Reviewing a nanobody against a Rhodospirillales nucleotidyl transferase domain

A tryptophan on one of the target's helices marks this site, which also takes in a cluster of aspartates and a largely nonpolar patch. The target is a polymerase nucleotidyl transferase domain-containing protein from Rhodospirillales, possibly a single domain of it, and the binder is a nanobody. All structures and changes in binding came from computation, and none was measured.

Target sequence: MNHGLTPSHITIIADVLAPFALQIERVGLFGSRATGTQKPGSDIDLVLYGPLTEAMVDRLWTRFTESLLPVSVDVVAYALIQWPALQRHIDSTMLPLLSQQDLIRLGQKAA

Starting nanobody: QVQLVESGGGLVQAGGSLRLSCAASGSISDLYSMGWYRQAPGKQREVVATSYYNGRTRYADSVKGRFTISRDNDKNTVDLQMNNLKPEDTADYYCRARDYEGPDHSESYWGQGTQVTVSS

Structure prediction before any mutation:
């Protein structure tokens, strides 16, 4: 419900994801921001759905660490998860954040 | 719930090496990730290296090739071998752990930190 992210935070997230927008079917939150239990300094935990590779995730990790976001970002690709407990956690908590159309629209503005 | 204790910090000359160790109170095999962060005075905390449950590791570009993160399941530690240290590596270094066991366990766990000073 209330994930505590501002529109500015969401714009930065979309800008970071934009190079891979066509491979990202949708973006969700998990962890404390998905359950509404976050603190102001809590991480942003993102799950990406779509045909992402480990190399794309590695690049996204670097892009998030270099971004202006004031908190740490953990990004995972759902199709690459190999730990069932994490997969079940995401399945039970995921809160939709951005669609593929959102990423394409916001990425065009960032260009 | 998870307590983390760092050790291994100190003063070292540029070009030298240090090995940091982070001991966990619970089994590290129950954690999604463990990693090292650093914070220099007046700067934001930044990620240095992360070790994930599936054996993958990730490094900040500034430390690639010089730092190596590793797990020691026998000692239940995550270590950071730091080689060819530079003055810009001077910072407080923090161990971080994450798990995802239930919604209440989505928070990070942090150690108290260990200071690394690299003199020129």
């Amino acid at each position: 419900m209330n994930h505590g992210l501002t529109p500015s935070h969401i714009t930065i997230i979309a800008d970071v994801l934009a190079p891979f927008a066509l491979q990202i079917e949708r973006v969700g939150l998990f962890g404390s921001r998905a359950t509404g239990t976050q603190k102001p300094g809590s991480d942003i935990d993102l799950v990406l759905y779509g045909p992402l590779t480990e190399a794309m995730v590695d690049r996204l990790w670097t892009r998030f660490t270099e971004s202006l976001l004031p908190v740490s970002v953990d990004v995972v690709a759902y199709a690459l998860i190999q730990w069932p407990a994490l997969q079940r956690h995401i399945d039970s908590t995921m809160l939709p954040l951005l669609s593929q159309q959102d990423l394409i629209r916001l990425g065009q503005k960032a260009a | 719930q998870v307590q983390l204790v760092e050790s291994g910090g100190g003063l070292v000359q540029a070009g030298g090496s240090l090995r940091l160790s982070c001991a966990a109170s619970g089994s590290i095999s129950d954690l999604y990730s463990m990693g090292w962060y650093r914070q220099a005075p007046g700067k934001q905390r930044e990620v240095v290296a992360t070790s994930y449950y599936n054996g993958r590791t990730r490094y900040a570009d500034s430390v690639k090739g010089r730092f190596t993160i590793s797990r020691d399941n026998d000692k239940n530690t995550v270590d950071l071998q730091m080689n060819n240290l530079k003055p810009e590596d001077t910072a407080d270094y923090y161990c971080r752990a994450r798990d995802y066991e239930g919604p209440d366990h989505s928070e990070s766990y942090w150690g108290q930190g260990t200071q690394v000073t690299v003199s020129s």

Numbering is sequential along each chain, with no antibody scheme applied. At the start, the nanobody's V47, Y52 and R58 met that tryptophan, target W61, while its R56 and R58 paired with acids on the same helix. In CDR3, R96 and R98 faced the aspartate cluster of target D43, D45 and D74. The nanobody's Y32, Y53 and Y100 covered the patch around target W83, L86 and H89. Every mutation below was made in the nanobody and compared with the current lead, initially this starting design.

The first trial combined Y32S in CDR1 with R98P in CDR3 and gave a large predicted loss. Y32 had rested on target L86, and R98 had formed salt bridges with D43, D45 and D74. The variant could not be placed reliably on the target. Losing the ring, losing the charge or kinking the backbone could each have contributed.

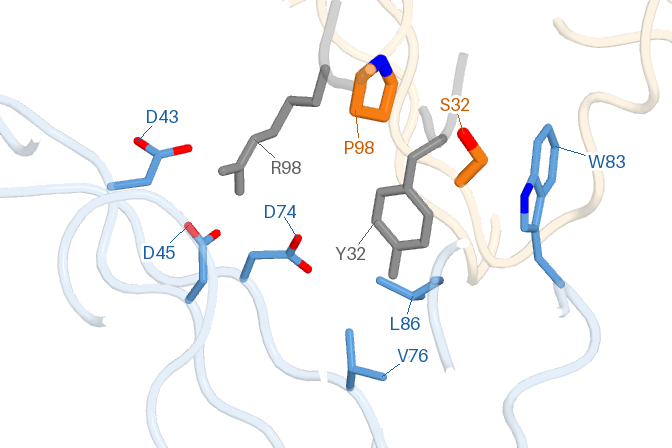
Y32S and R98P near target D43, D45, D74 and L86, with old side chains in gray, new ones in orange and target residues in blue. Dashes in these pictures mark polar contacts in a single prediction; only those that persist from model to model count as bonds in the text.

R98E was disfavored by the calculation, and its binding position was uncertain. The mutation put a negative charge where arginine had paired with the target's aspartates, so repulsion was the likely cause.

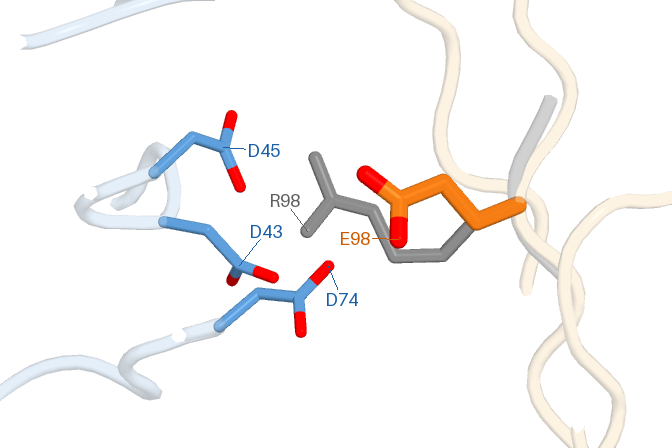
R98E, laid onto the earlier design's pose, with target D43, D45 and D74.

D104G, in CDR3, brought a predicted gain and became the current lead. Neither residue touched the target consistently, but the nanobody's D30 now lay against target W83, and its R96 gained a salt bridge to D74. Removing an acid near an acidic site may have helped, as may glycine's freer backbone.

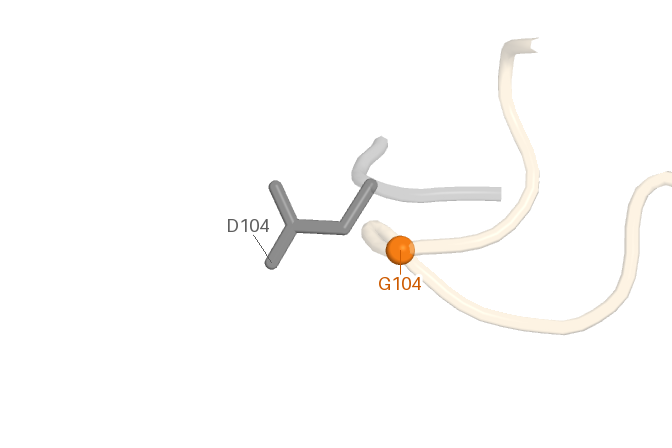
D104G, with no target residue close enough to be drawn.

With E101L in the same loop, the nanobody was more likely to bind, by the model, and the mutation was kept. Glutamate had only grazed target W83 and A85, whereas leucine settled against both and against H89. A nonpolar side chain plausibly suited this patch because it could be buried without stripping water from a charge. The neighboring Y100 also gained a hydrogen bond to target D45.

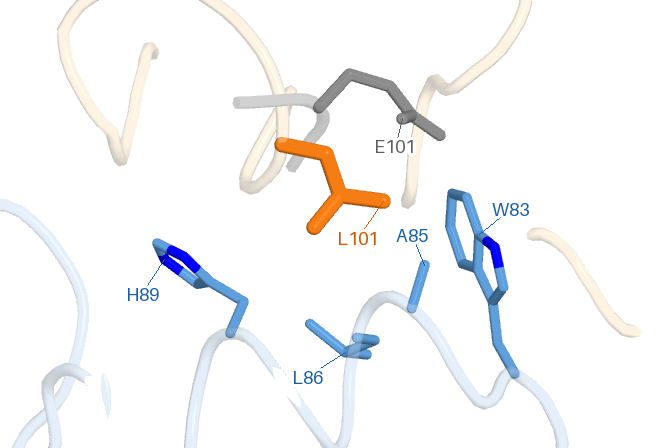
E101L with target W83, A85, L86 and H89.

Y59F in CDR2 and G102E in CDR3 together produced a predicted loss. Position 59 skimmed target W61 with either ring, and position 102 stayed clear of the target. Elsewhere, the nanobody's L101 and H105 came away from target H89, and its S108 lost a hydrogen bond to D43. Neither mutation could be singled out.

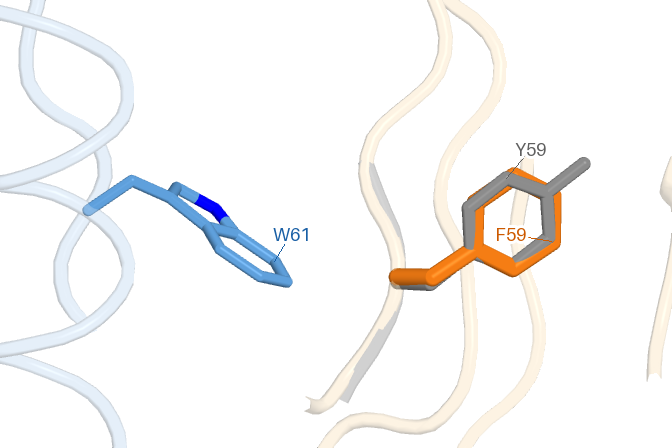
Y59F with target W61.

The calculation strongly disfavored the CDR2 pair T50D and Y53W. Aspartate, like threonine, hardly reached target W61, though it brought a negative charge toward an acidic helix. Tryptophan stayed against target W83 but gave up the tyrosine's packing on Q82 and its hydrogen bond to that residue's backbone. The nanobody's Y52 also lost its hydrogen bond to W61. Either mutation could have been responsible.

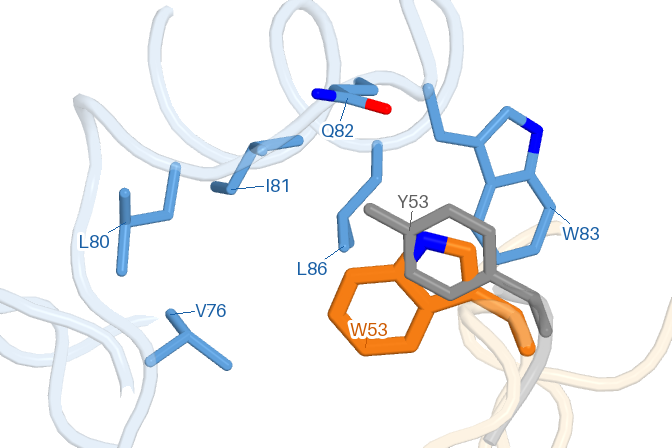
Y53W with target I81, Q82, W83 and L86.

T50P, R56I and R98K, made together, gave a predicted gain, and all passed into the current lead. Proline sat against target W61, which threonine had scarcely touched. Isoleucine surrendered R56's salt bridges to E54 and D58 and only brushed E54, while lysine kept the bridges to D43, D45 and D74. The set evidently tolerated losing the charge at 56, but the credit could not be divided from this trial.

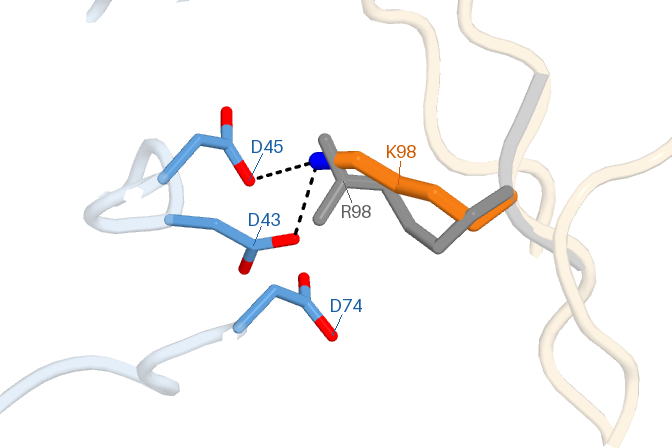
R98K with target D43, D45 and D74.

The CDR3 pair D99E and G102E was favored by the calculation and carried forward. Neither position held a steady contact before or after. The nanobody's Y53, I56 and Y100 gained packing on target L86, E54 and G31 respectively, while R96 let go of D74 and H105 left H89. The benefit was probably indirect, perhaps through loop shape, and could not be assigned to one mutation.

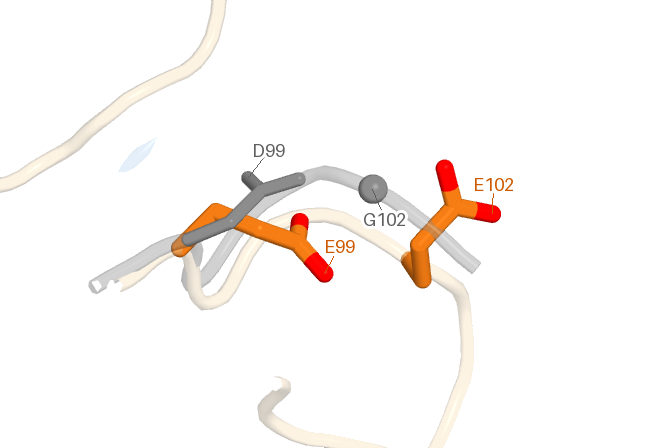
G102E and D99E, with no target residue close enough to be drawn.

H105L left the nanobody less likely to bind, by the model. The histidine in CDR3 had no lasting contact, and the leucine's backbone made a hydrogen bond to target H89. However, Y100 lost its contacts with target G31 and D74, and L101 left W83. The new bond apparently did not make up for these.

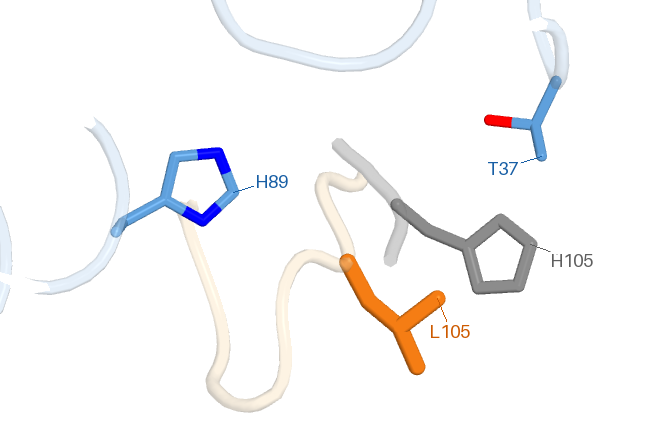
H105L with target T37 and H89.

P50T, restoring the original residue, led to a predicted loss. Proline's packing on target W61 disappeared, and threonine offered nothing in its place. CDR3 also shifted: L101 left target W83 and A85, and E102 paired with target R88. This reversal showed that proline itself was preferred here, perhaps because its compact ring fitted against the tryptophan.

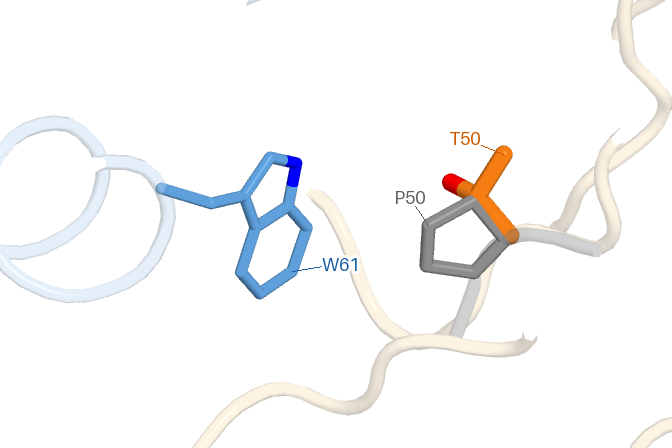
P50T with target W61.

The calculation disfavored L31M in CDR1. Both side chains lay at the very edge of target W83, so the local contacts did not explain the result. Farther off, L101 lost its packing on target A85 and H89, and Y100 came off G31.

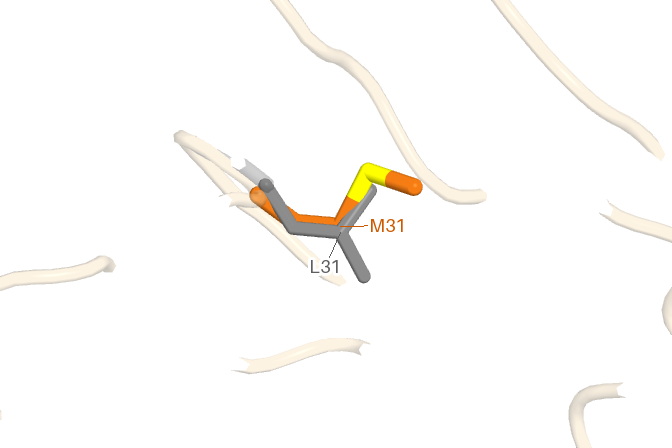
L31M, with no target residue close enough to be drawn.

I28L, also in CDR1, gave a predicted loss. Neither isomer engaged the target, yet L101 lost its packing on W83, A85 and H89, while E102 formed a salt bridge with target R88. Position 28 may have supported the loops from within the nanobody.

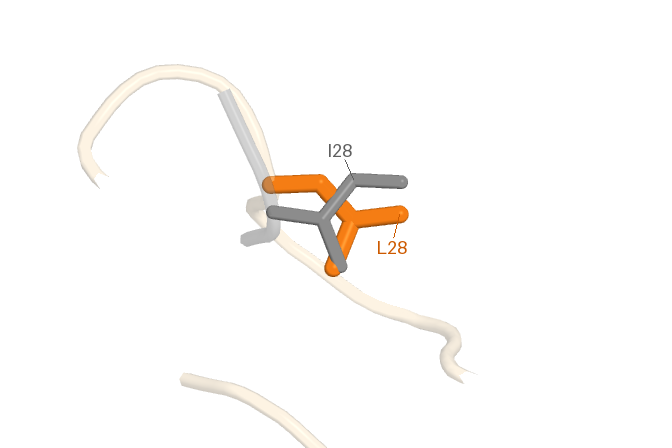
I28L, with no target residue close enough to be drawn.

Y59F on its own made the nanobody much less likely to bind, by the model. The tyrosine had made only glancing contact with target W61, but the variant had no dependable placement. The contacts did not account for so large an effect, and the hydroxyl may have mattered within the nanobody itself.

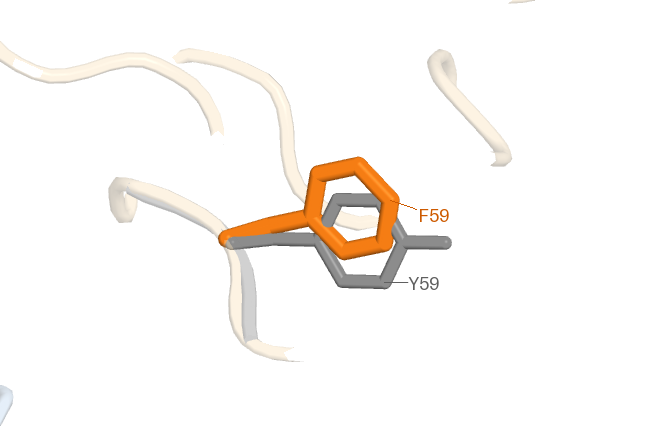
Y59F, laid onto the earlier design's pose, with no target residue close enough to be drawn.

S29A, L31M and H105L were jointly disfavored by the calculation. Position 29 remained off the target, 31 stayed marginal to W83, and L105 just reached H89. Again L101 lost its packing on the patch as E102 paired with target R88. L31M and H105L had each brought a predicted loss alone, so the role of S29A remained unknown.

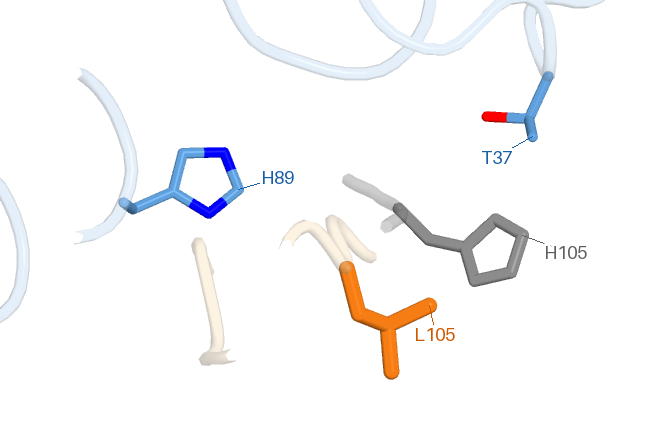
H105L with target T37 and H89.

A predicted loss followed M34V in CDR1. Neither residue had a steady target contact, but Y100 lost its hydrogen bond to D74 and L101 left W83 and A85, with E102 once more reaching target R88. The smaller, branched valine may have altered the packing beneath the loops.

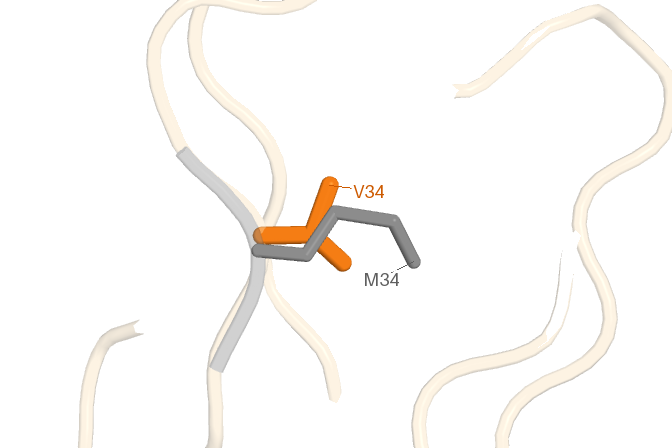
M34V, with no target residue close enough to be drawn.

Combining P50G, Y53L and L101S caused a large predicted loss. The mutations removed the proline on target W61, the tyrosine on Q82, W83 and L86, and the leucine on W83, A85 and H89. No convincing complex emerged, probably because so much contact surface was removed at once.

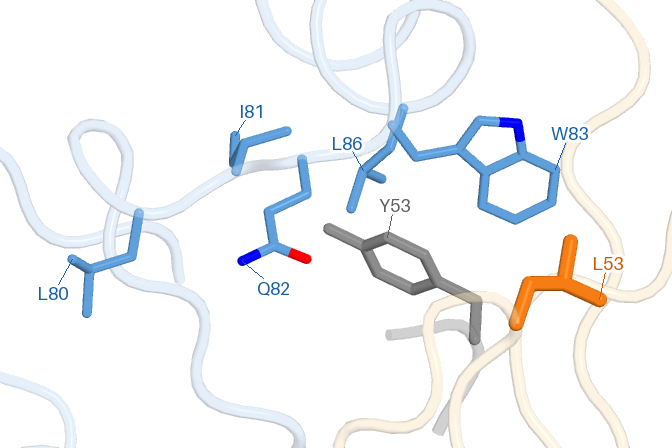
Y53L with target Q82, W83 and L86.

L31M with Y59F was strongly disfavored by the calculation. Methionine stayed at the fringe of target W83, and phenylalanine lost the tyrosine's light touch on W61. CDR2 loosened as well: Y52 lost its hydrogen bond to W61, and both I56 and R58 came away from target E54. The result agreed with each mutation's separate trial.

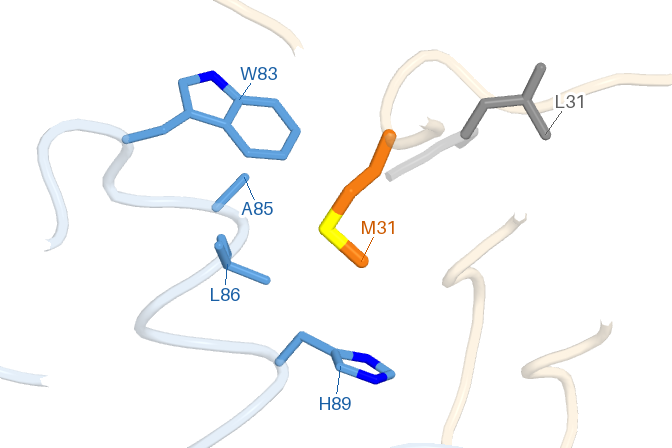
L31M, with the old binder laid onto the new pose, beside target W83, A85, L86 and H89.

R58L in CDR2 made binding far less likely, by the model, and left the docking uncertain. Arginine had lain against target W61 while forming salt bridges with E54 and D58. Leucine could offer nonpolar surface but no charge, which suggests that the pairing with these acids was important.

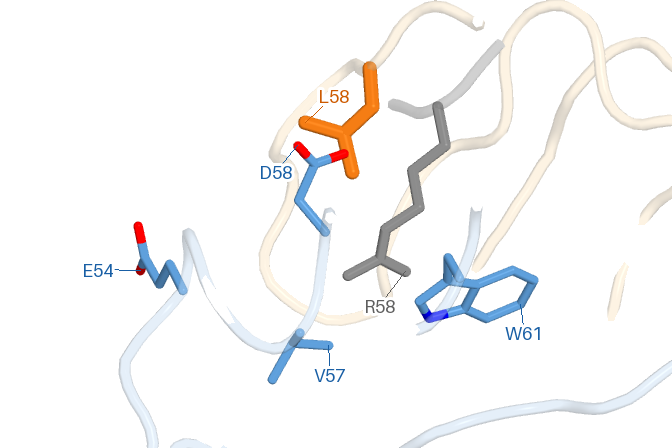
R58L with target E54, V57, D58 and W61.

The best design overall was the lead established by D99E and G102E, which also carried T50P, R56I, R98K, E101L and D104G. It showed a large predicted gain over the start, and its modelled interface was confident.

Final nanobody: QVQLVESGGGLVQAGGSLRLSCAASGSISDLYSMGWYRQAPGKQREVVAPSYYNGITRYADSVKGRFTISRDNDKNTVDLQMNNLKPEDTADYYCRAKEYLEPGHSESYWGQGTQVTVSS

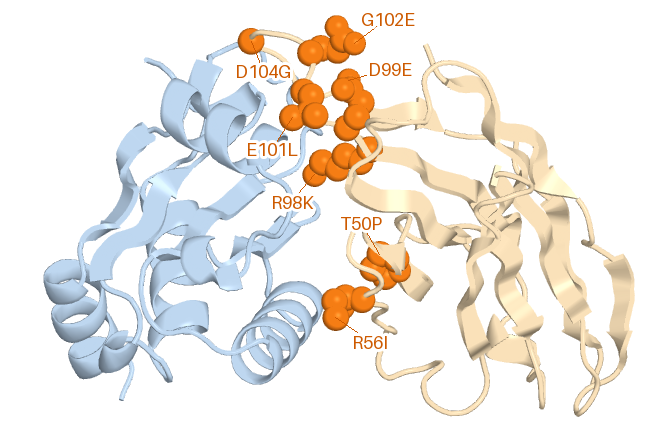
The final complex, with the target in pale blue, the nanobody in pale orange and side chains that differ from the start as orange spheres.

For this target, the predictions favor positive charge at both acidic regions. That means lysine or arginine at nanobody position 98, alongside R96, for the D43, D45 and D74 cluster, and arginine at 58 for E54 and D58. They favor proline at 50 against target W61, where the nanobody's V47 packs and Y52 makes a hydrogen bond. On the patch around target W83, A85, L86 and H89, they favor leucine over glutamate at 101. The tyrosines at 32, 53 and 100 also carry that part of the modelled interface, although none was tested alone.

The predictions argue against an acid at 98, an uncharged residue such as leucine at 58, and removal of the Y59 hydroxyl. They also favor leaving the nanobody's I28, L31, M34 and H105 in place, despite how little these touch the target. A salt bridge to target R88 appears a poor trade for the packing of L101, since that exchange repeatedly accompanied a predicted loss.